# Designing a minibinder against a Legionella Sel1 repeat protein

The target is a Sel1 repeat family protein from Legionella.

Target sequence: MSIKIHQKELKFANDKVIMNYPKGKEYTYKDSCSLDFILYAEELFYGERYQESFKYLSIFYQSSNGSGIPQFELGYMYSTGKGVPQNYKLAIDWYMKSCSSSNNASAQYNLGIMYMKGHGVLQNNTIAHALFNLASANGVEDAAKLRDAIANKMTREQIEKAQTLASNWLKKWPIDLSN

Starting binder: RTREEADRNMGEQILAYVREANRRKRAGEATPAERARVKRHVGYIKRNFNIRGMAAALGMTTEEFIAELNRAP

The predicted pose of the binder on its target:
Amino acid sequence: MSIKIHQKELKFANDKVIMNYPKGKEYTYKDSCSLDFILYAEELFYGERYQESFKYLSIFYQSSNGSGIPQFELGYMYSTGKGVPQNYKLAIDWYMKSCSSSNNASAQYNLGIMYMKGHGVLQNNTIAHALFNLASANGVEDAAKLRDAIANKMTREQIEKAQTLASNWLKKWPIDLSN
Amino acid sequence: RTREEADRNMGEQILAYVREANRRKRAGEATPAERARVKRHVGYIKRNFNIRGMAAALGMTTEEFIAELNRAP
Repeated sequence: MSIKIHQKELKFANDKVIMNYPKGKEYTYKDSCSLDFILYAEELFYGERYQESFKYLSIFYQSSNGSGIPQFELGYMYSTGKGVPQNYKLAIDWYMKSCSSSNNASAQYNLGIMYMKGHGVLQNNTIAHALFNLASANGVEDAAKLRDAIANKMTREQIEKAQTLASNWLKKWPIDLSN
Repeated sequence: RTREEADRNMGEQILAYVREANRRKRAGEATPAERARVKRHVGYIKRNFNIRGMAAALGMTTEEFIAELNRAP
């Protein structure tokens, strides 16, 4: 499917002075793997224009075969229903891809919350603890608080298993999660 | 075509983007809003793109690629 996004739509969606996309360029499906295309989608997301951002992200995903995809943002959109109907199973899939491809700390944290609450997956404190531990190591400070809170509900054996998972994931992460 | 080819192509585009942003800054053509946007985009690239894969496809170390990103205005 060709992207029917003209120079006029790009100007309308963003201030013509601010966005400075190549003028006069009509984007086709093949052009959807360009950096300009994905950065425009990010500007739409930044401006809280989620439905439009999702449309561009979806097209970019189809044409790029996954390379350079902002997989965290797609997971976030499905988990919250921003721009798309909420879908926890798809959110899980996107967060796992983000963890695998870029070691994304925000994806690790949000995926941990989904396992802690059983959203889209069977509830599992051991997996949640491991993901929070990984997210904390990668710079999400609030993850340590949730990790420790969950640990109060776990046996020593479960905590040891969670620590082993996190250690193994540092070695084996990314794991190929594509099917 | 291949993931390696896609990573190379995207990596080249990213480096060109950063170099053009720096050229515009040196030429006095970049507004403060543009520079803020570029900084935001570089942060987004660091968080969401496969830096290691792109650097490898370009024959660069990850550190070299990140150093190029950090030259953004």

All structures and binding changes here are computed predictions, not laboratory measurements.

## Tyrosine in place of Gln13, leucine in place of Ile14, histidine in place of Tyr44, methionine in place of Ile45

Problem: How does the binder take paired mutations in each of its first two helices?

Solution: Predicted affinity decreases sharply, and the mutant cannot be placed reliably. Gln13 and Ile14 originally meet target Leu35, which Ile45 grazes, while Tyr44 hydrogen-bonds to target Glu73. No single mutation can be blamed.

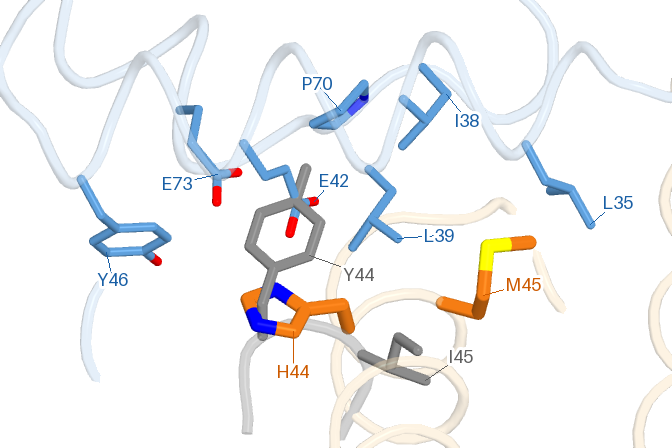
Histidine in place of Tyr44 and methionine in place of Ile45, near target Leu35 and Glu73; old side chains are gray, new ones orange and target residues blue. These views use one predicted model apiece and draw its polar contacts as dashes; some don't hold up in repeat predictions, and the text doesn't count them.

## Glutamine in place of Ile14

Problem: Can this first-helix position be polar?

Solution: The mutant is a much poorer predicted binder. Ile14 rests against target Leu35, whereas glutamine only brushes it and target Ile38. The binder moves, and its Met10 also leaves Leu35. An amide probably suits this greasy patch badly.

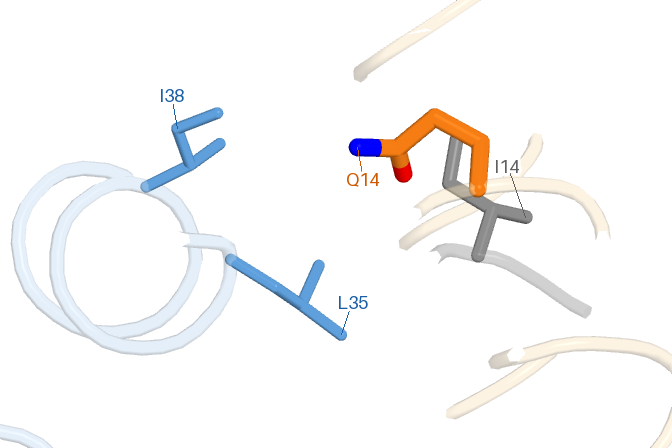
Glutamine in place of Ile14, with target Leu35 and Ile38.

## Threonine in place of Asn48

Problem: What does a branched side chain do in the loop after the second helix?

Solution: Predicted affinity increases, making this the running best. Asn48 only skims the target; threonine settles against target Gly68, with a hydrogen bond between their backbones. The binder's Arg47 gains salt bridges to target Glu42 and Glu73, and its Phe49 reaches target Phe60. A compact residue may seat the loop better.

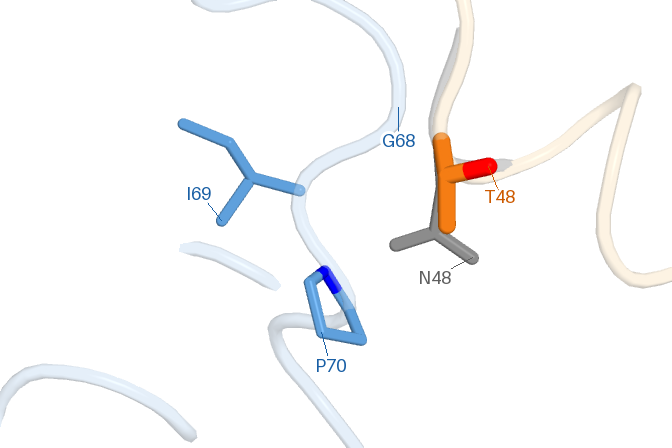
Threonine in place of Asn48, with target Gly68, Ile69 and Pro70.

## Valine in place of His41

Problem: Does a small hydrophobic residue suit this second-helix position?

Solution: Predicted affinity decreases steeply. Valine keeps the histidine's contact with target Leu39 but loses its hydrogen bond to target Glu43. The binder shifts, breaking its Arg40 salt bridge to Glu43. Valine may be too short and nonpolar beside this acidic surface.

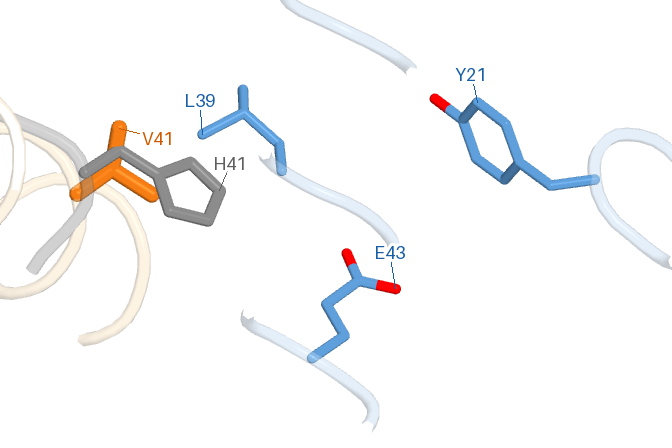
Valine in place of His41, with target Leu39 and Glu43.

## Proline in place of Ala6, glutamate in place of Arg40, glycine in place of Thr48, leucine in place of Phe49

Problem: What follows from changing both helices and the loop?

Solution: This is a poorer predicted binder. Glu40 loses the arginine's salt bridge to target Glu43, and Leu49 misses target Phe60. Gly48 moves its backbone hydrogen bond to target Gln71, while Pro6 hardly engages. Their effects cannot be separated.

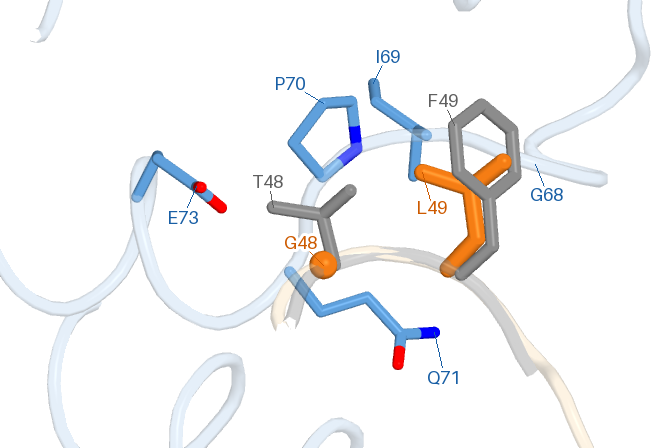
Leucine in place of Phe49 and glycine in place of Thr48, with target Gly68, Pro70 and Gln71.

## Arginine in place of Phe49

Problem: Can this loop position trade a ring for a charge?

Solution: Predicted affinity decreases. Phenylalanine lies against target Phe60, Ser67 and Gly68; in the repositioned mutant, arginine retains only Gly68. Losing the contact between aromatic rings is a plausible cause.

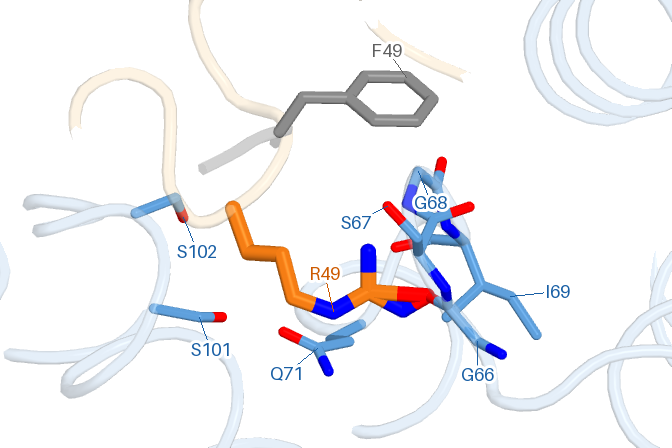
Arginine in place of Phe49, with target Ser67 and Gly68.

## Tyrosine in place of Arg3, tryptophan in place of Tyr17, methionine in place of Ile45, threonine in place of Arg47

Problem: How do two larger rings, a methionine and a threonine fare together?

Solution: A large decrease in predicted affinity follows. Tyr3 gains a hydrogen bond to target Asn65, and Trp17 and Met45 both touch target Leu35 and Leu39. However, Thr47 forfeits the salt bridges to target Glu42 and Glu73, and the binder's Phe49 leaves target Phe60. Those losses may outweigh the gains.

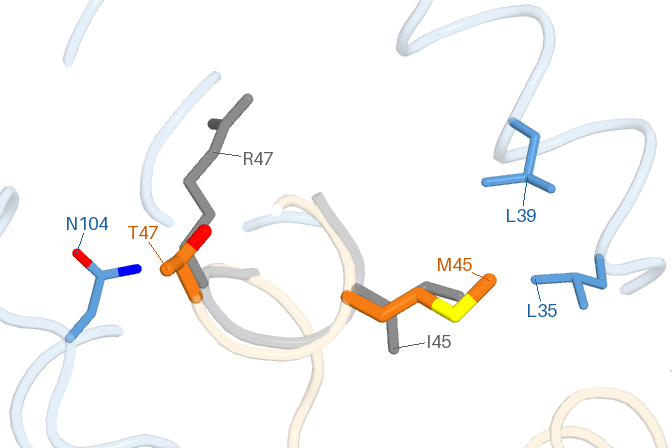
Threonine in place of Arg47 and methionine in place of Ile45, with target Leu35, Leu39 and Asn104.

## Serine in place of Thr48

Problem: Does this loop residue's methyl group matter?

Solution: Predicted affinity is about unchanged, so threonine stays. As the binder resettles, serine leaves target Gly68, touches target Pro70 and hydrogen-bonds to target Glu73. Either small hydroxyl-bearing residue seems acceptable, and the Gly68 bond appears replaceable.

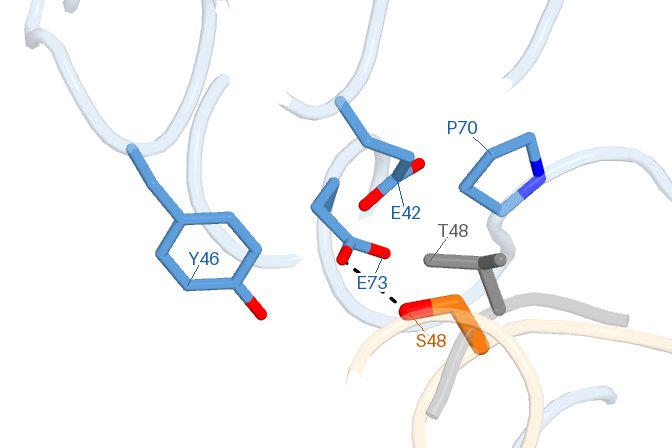
Serine in place of Thr48, with target Pro70 and Glu73.

## Leucine in place of Met10, methionine in place of Arg37, lysine in place of Arg40, leucine in place of Ile45

Problem: What comes of these mostly conservative helix mutations?

Solution: The result is a far poorer predicted binder. Leu10 loses methionine's close fit with target Leu35 and Phe60, and Met37 drops away from target Tyr21 and Glu43. Lys40 still pairs with Glu43 but leaves target Tyr46, while Leu45 gains target Leu39. The culprit is unresolved.

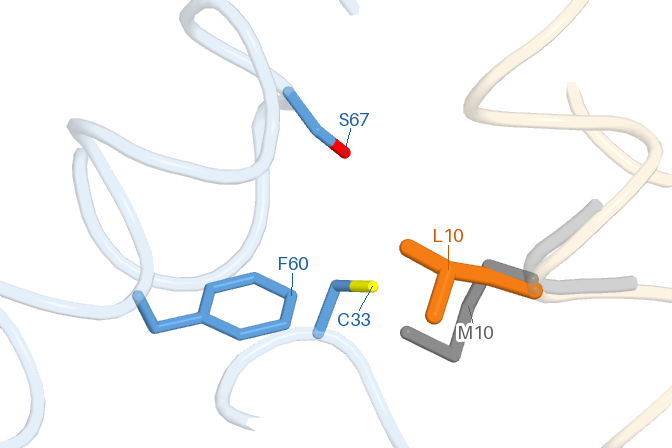
Leucine in place of Met10, with target Cys33, Phe60 and Ser67.

## Arginine in place of Ile14, asparagine in place of Arg40, tyrosine in place of His41, leucine in place of Phe49

Problem: How does this combination across the helices and loop fare?

Solution: Predicted affinity decreases greatly, and no dependable binding arrangement emerges. The replaced residues contact target Leu35, Leu39, Glu43 and Phe60 in the running best, so several anchors may be disturbed at once.

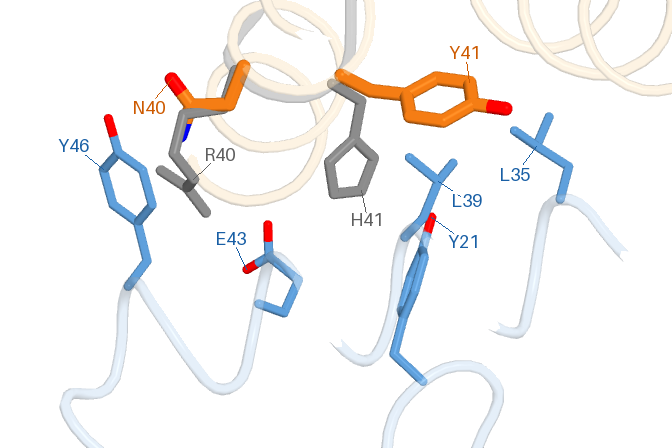
Tyrosine in place of His41 and asparagine in place of Arg40, with target Leu39, Glu43 and Tyr46.

## Leucine in place of Phe49

Problem: What does this loop mutation do alone?

Solution: It makes a poorer predicted binder. Leucine touches target Gly68 and Pro70 but, like arginine, misses target Phe60 as the binder slides. Hydrophobicity alone seems insufficient without the ring's reach.

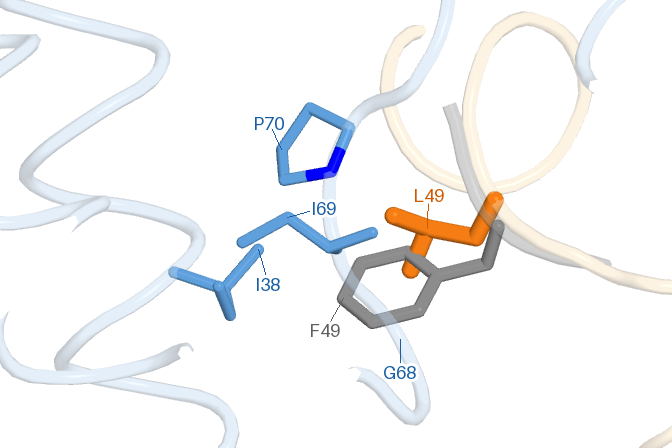
Leucine in place of Phe49, with target Gly68 and Pro70.

## Asparagine in place of Arg40

Problem: Can this second-helix position be neutral?

Solution: Predicted affinity decreases markedly. Arginine pairs with target Glu43 and leans on target Tyr46; asparagine keeps hold of neither. Length and positive charge probably both count.

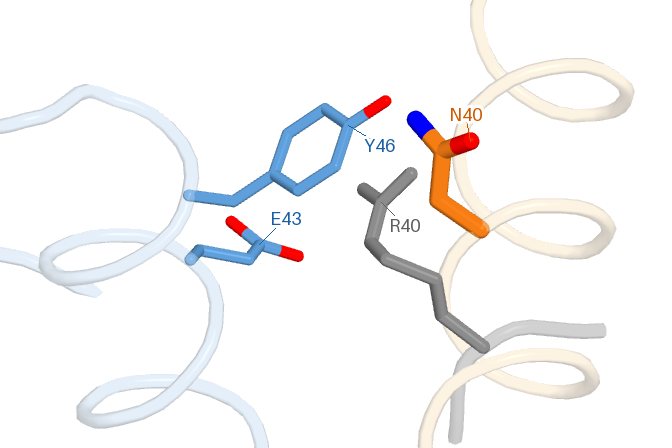
Asparagine in place of Arg40, with target Glu43 and Tyr46.

## Phenylalanine in place of Tyr44

Problem: What happens when this second-helix ring loses its hydroxyl?

Solution: The mutant is a better predicted binder and becomes the running best. The ring keeps target Ile38, Glu42 and Glu73, and exchanges target Pro70 for Leu39. Tyrosine's initial hydrogen bond to Glu73 is already absent in the Thr48 design, so a nonpolar ring may simply fit better.

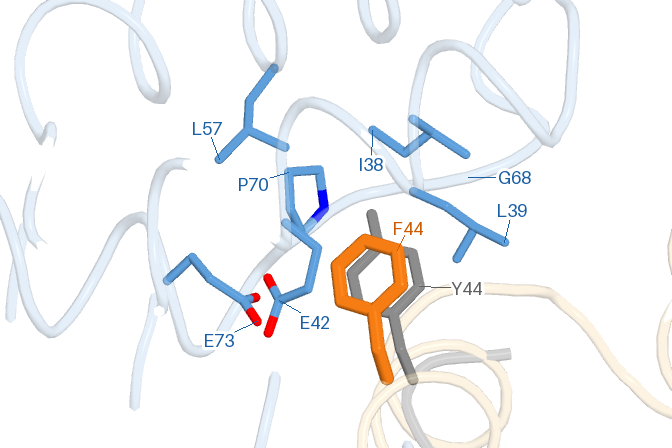
Phenylalanine in place of Tyr44, with target Ile38, Leu39, Glu42 and Glu73.

## Glutamate in place of Arg40, leucine in place of Phe44, phenylalanine in place of Arg47, aspartate in place of Asn50

Problem: How does a more acidic second helix and loop behave?

Solution: Predicted affinity decreases by a wide margin. Glu40 and Phe47 lose the arginines' salt bridges, and Leu44 leaves target Ile38 and Leu39. In the displaced binder, Phe47 finds target His6 and Asp50 finds target Ser101, apparently without compensating.

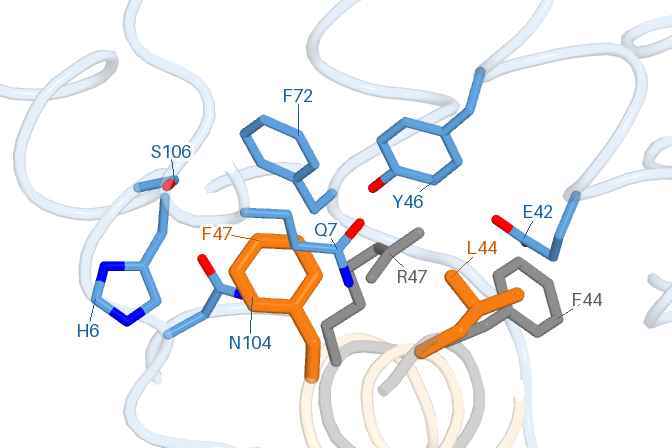
Phenylalanine in place of Arg47 and leucine in place of Phe44, with target His6, Glu42, Tyr46 and Phe72.

## Glutamate in place of Arg40

Problem: What does this charge reversal do by itself?

Solution: It yields a much poorer predicted binder. Contacts with target Glu43 and Tyr46 vanish, and the binder's Arg37 and His41 loosen from Glu43. Repulsion may contribute, but neutral asparagine also costs heavily, pointing to the missing arginine.

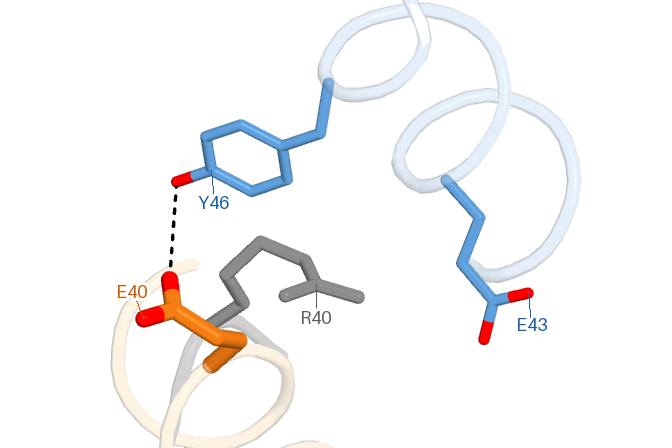
Glutamate in place of Arg40, with target Glu43 and Tyr46.

## Serine in place of Ala6, phenylalanine in place of Asp7, aspartate in place of Asn9, arginine in place of His41

Problem: How do three first-helix mutations combine with one in the second?

Solution: Predicted affinity increases, and all four enter the running best. Phe7 lies against target Gly66 and Ser67, where aspartate made only glancing contact; Ser6 and Asp9 make little or none. Arg41 keeps target Leu39 without histidine's hydrogen bond to target Glu43, so that bond is dispensable here. The binder's Arg40 takes over the salt bridge to target Glu42 from Arg47. No mutation earns the credit alone.

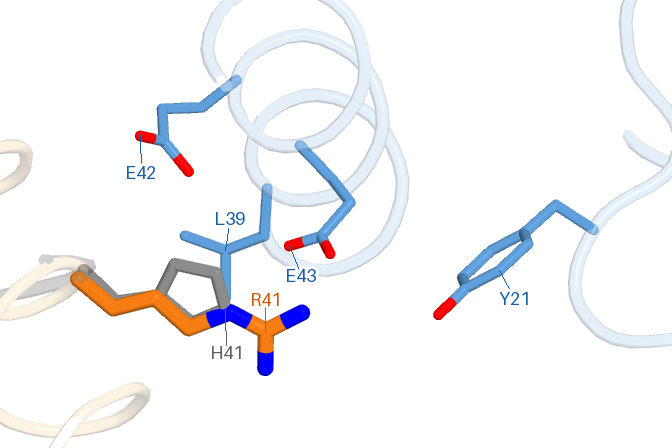
Arginine in place of His41, with target Leu39, Glu42 and Glu43.

## Phenylalanine in place of Arg37

Problem: Does a ring suit this spot earlier in the second helix?

Solution: Predicted affinity decreases, so arginine stays. Phenylalanine presses against target Glu43, which Arg37 only grazes. Closer contact does not explain the decrease, though losing positive charge near an acid might.

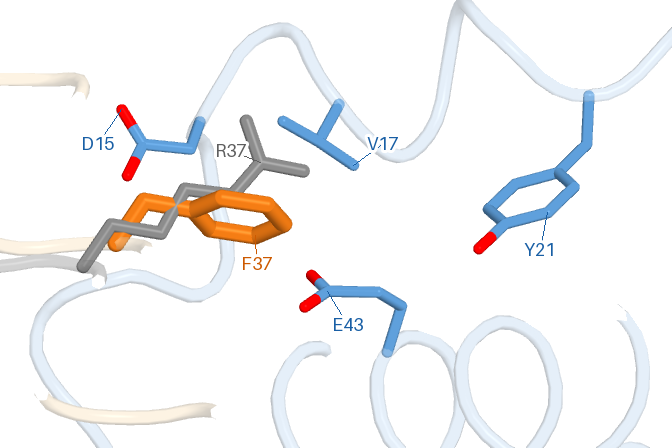
Phenylalanine in place of Arg37, with target Tyr21 and Glu43.

## What the target wants from a binder

The overall best carries Ser6, Phe7, Asp9, Arg41, Phe44 and Thr48. It is a far better predicted binder than the start, with a confidently modelled interface.

Final binder: RTREESFRDMGEQILAYVREANRRKRAGEATPAERARVKRRVGFIKRTFNIRGMAAALGMTTEEFIAELNRAP

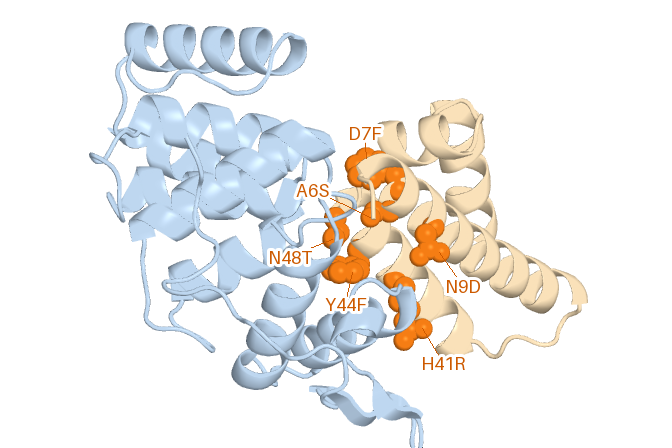
The final complex, with the target pale blue, the binder pale orange and side chains that differ from the start as orange spheres.

The predictions favor nonpolar cover for the target's Leu35, Ile38, Leu39 and Phe60, supplied by the binder's Met10, Ile14, Tyr17, Phe44 and Phe49. They favor long, positive side chains facing target Glu42, Glu43 and Glu73, most clearly the binder's Arg40, with Arg37 and Arg47 less firmly established. Along the target loop from Gly66 to Pro70, they favor threonine or serine at binder position 48, and possibly phenylalanine at position 7.

They argue against glutamine at binder position 14, phenylalanine at 37, asparagine or glutamate at 40, valine at 41, and leucine or arginine at 49.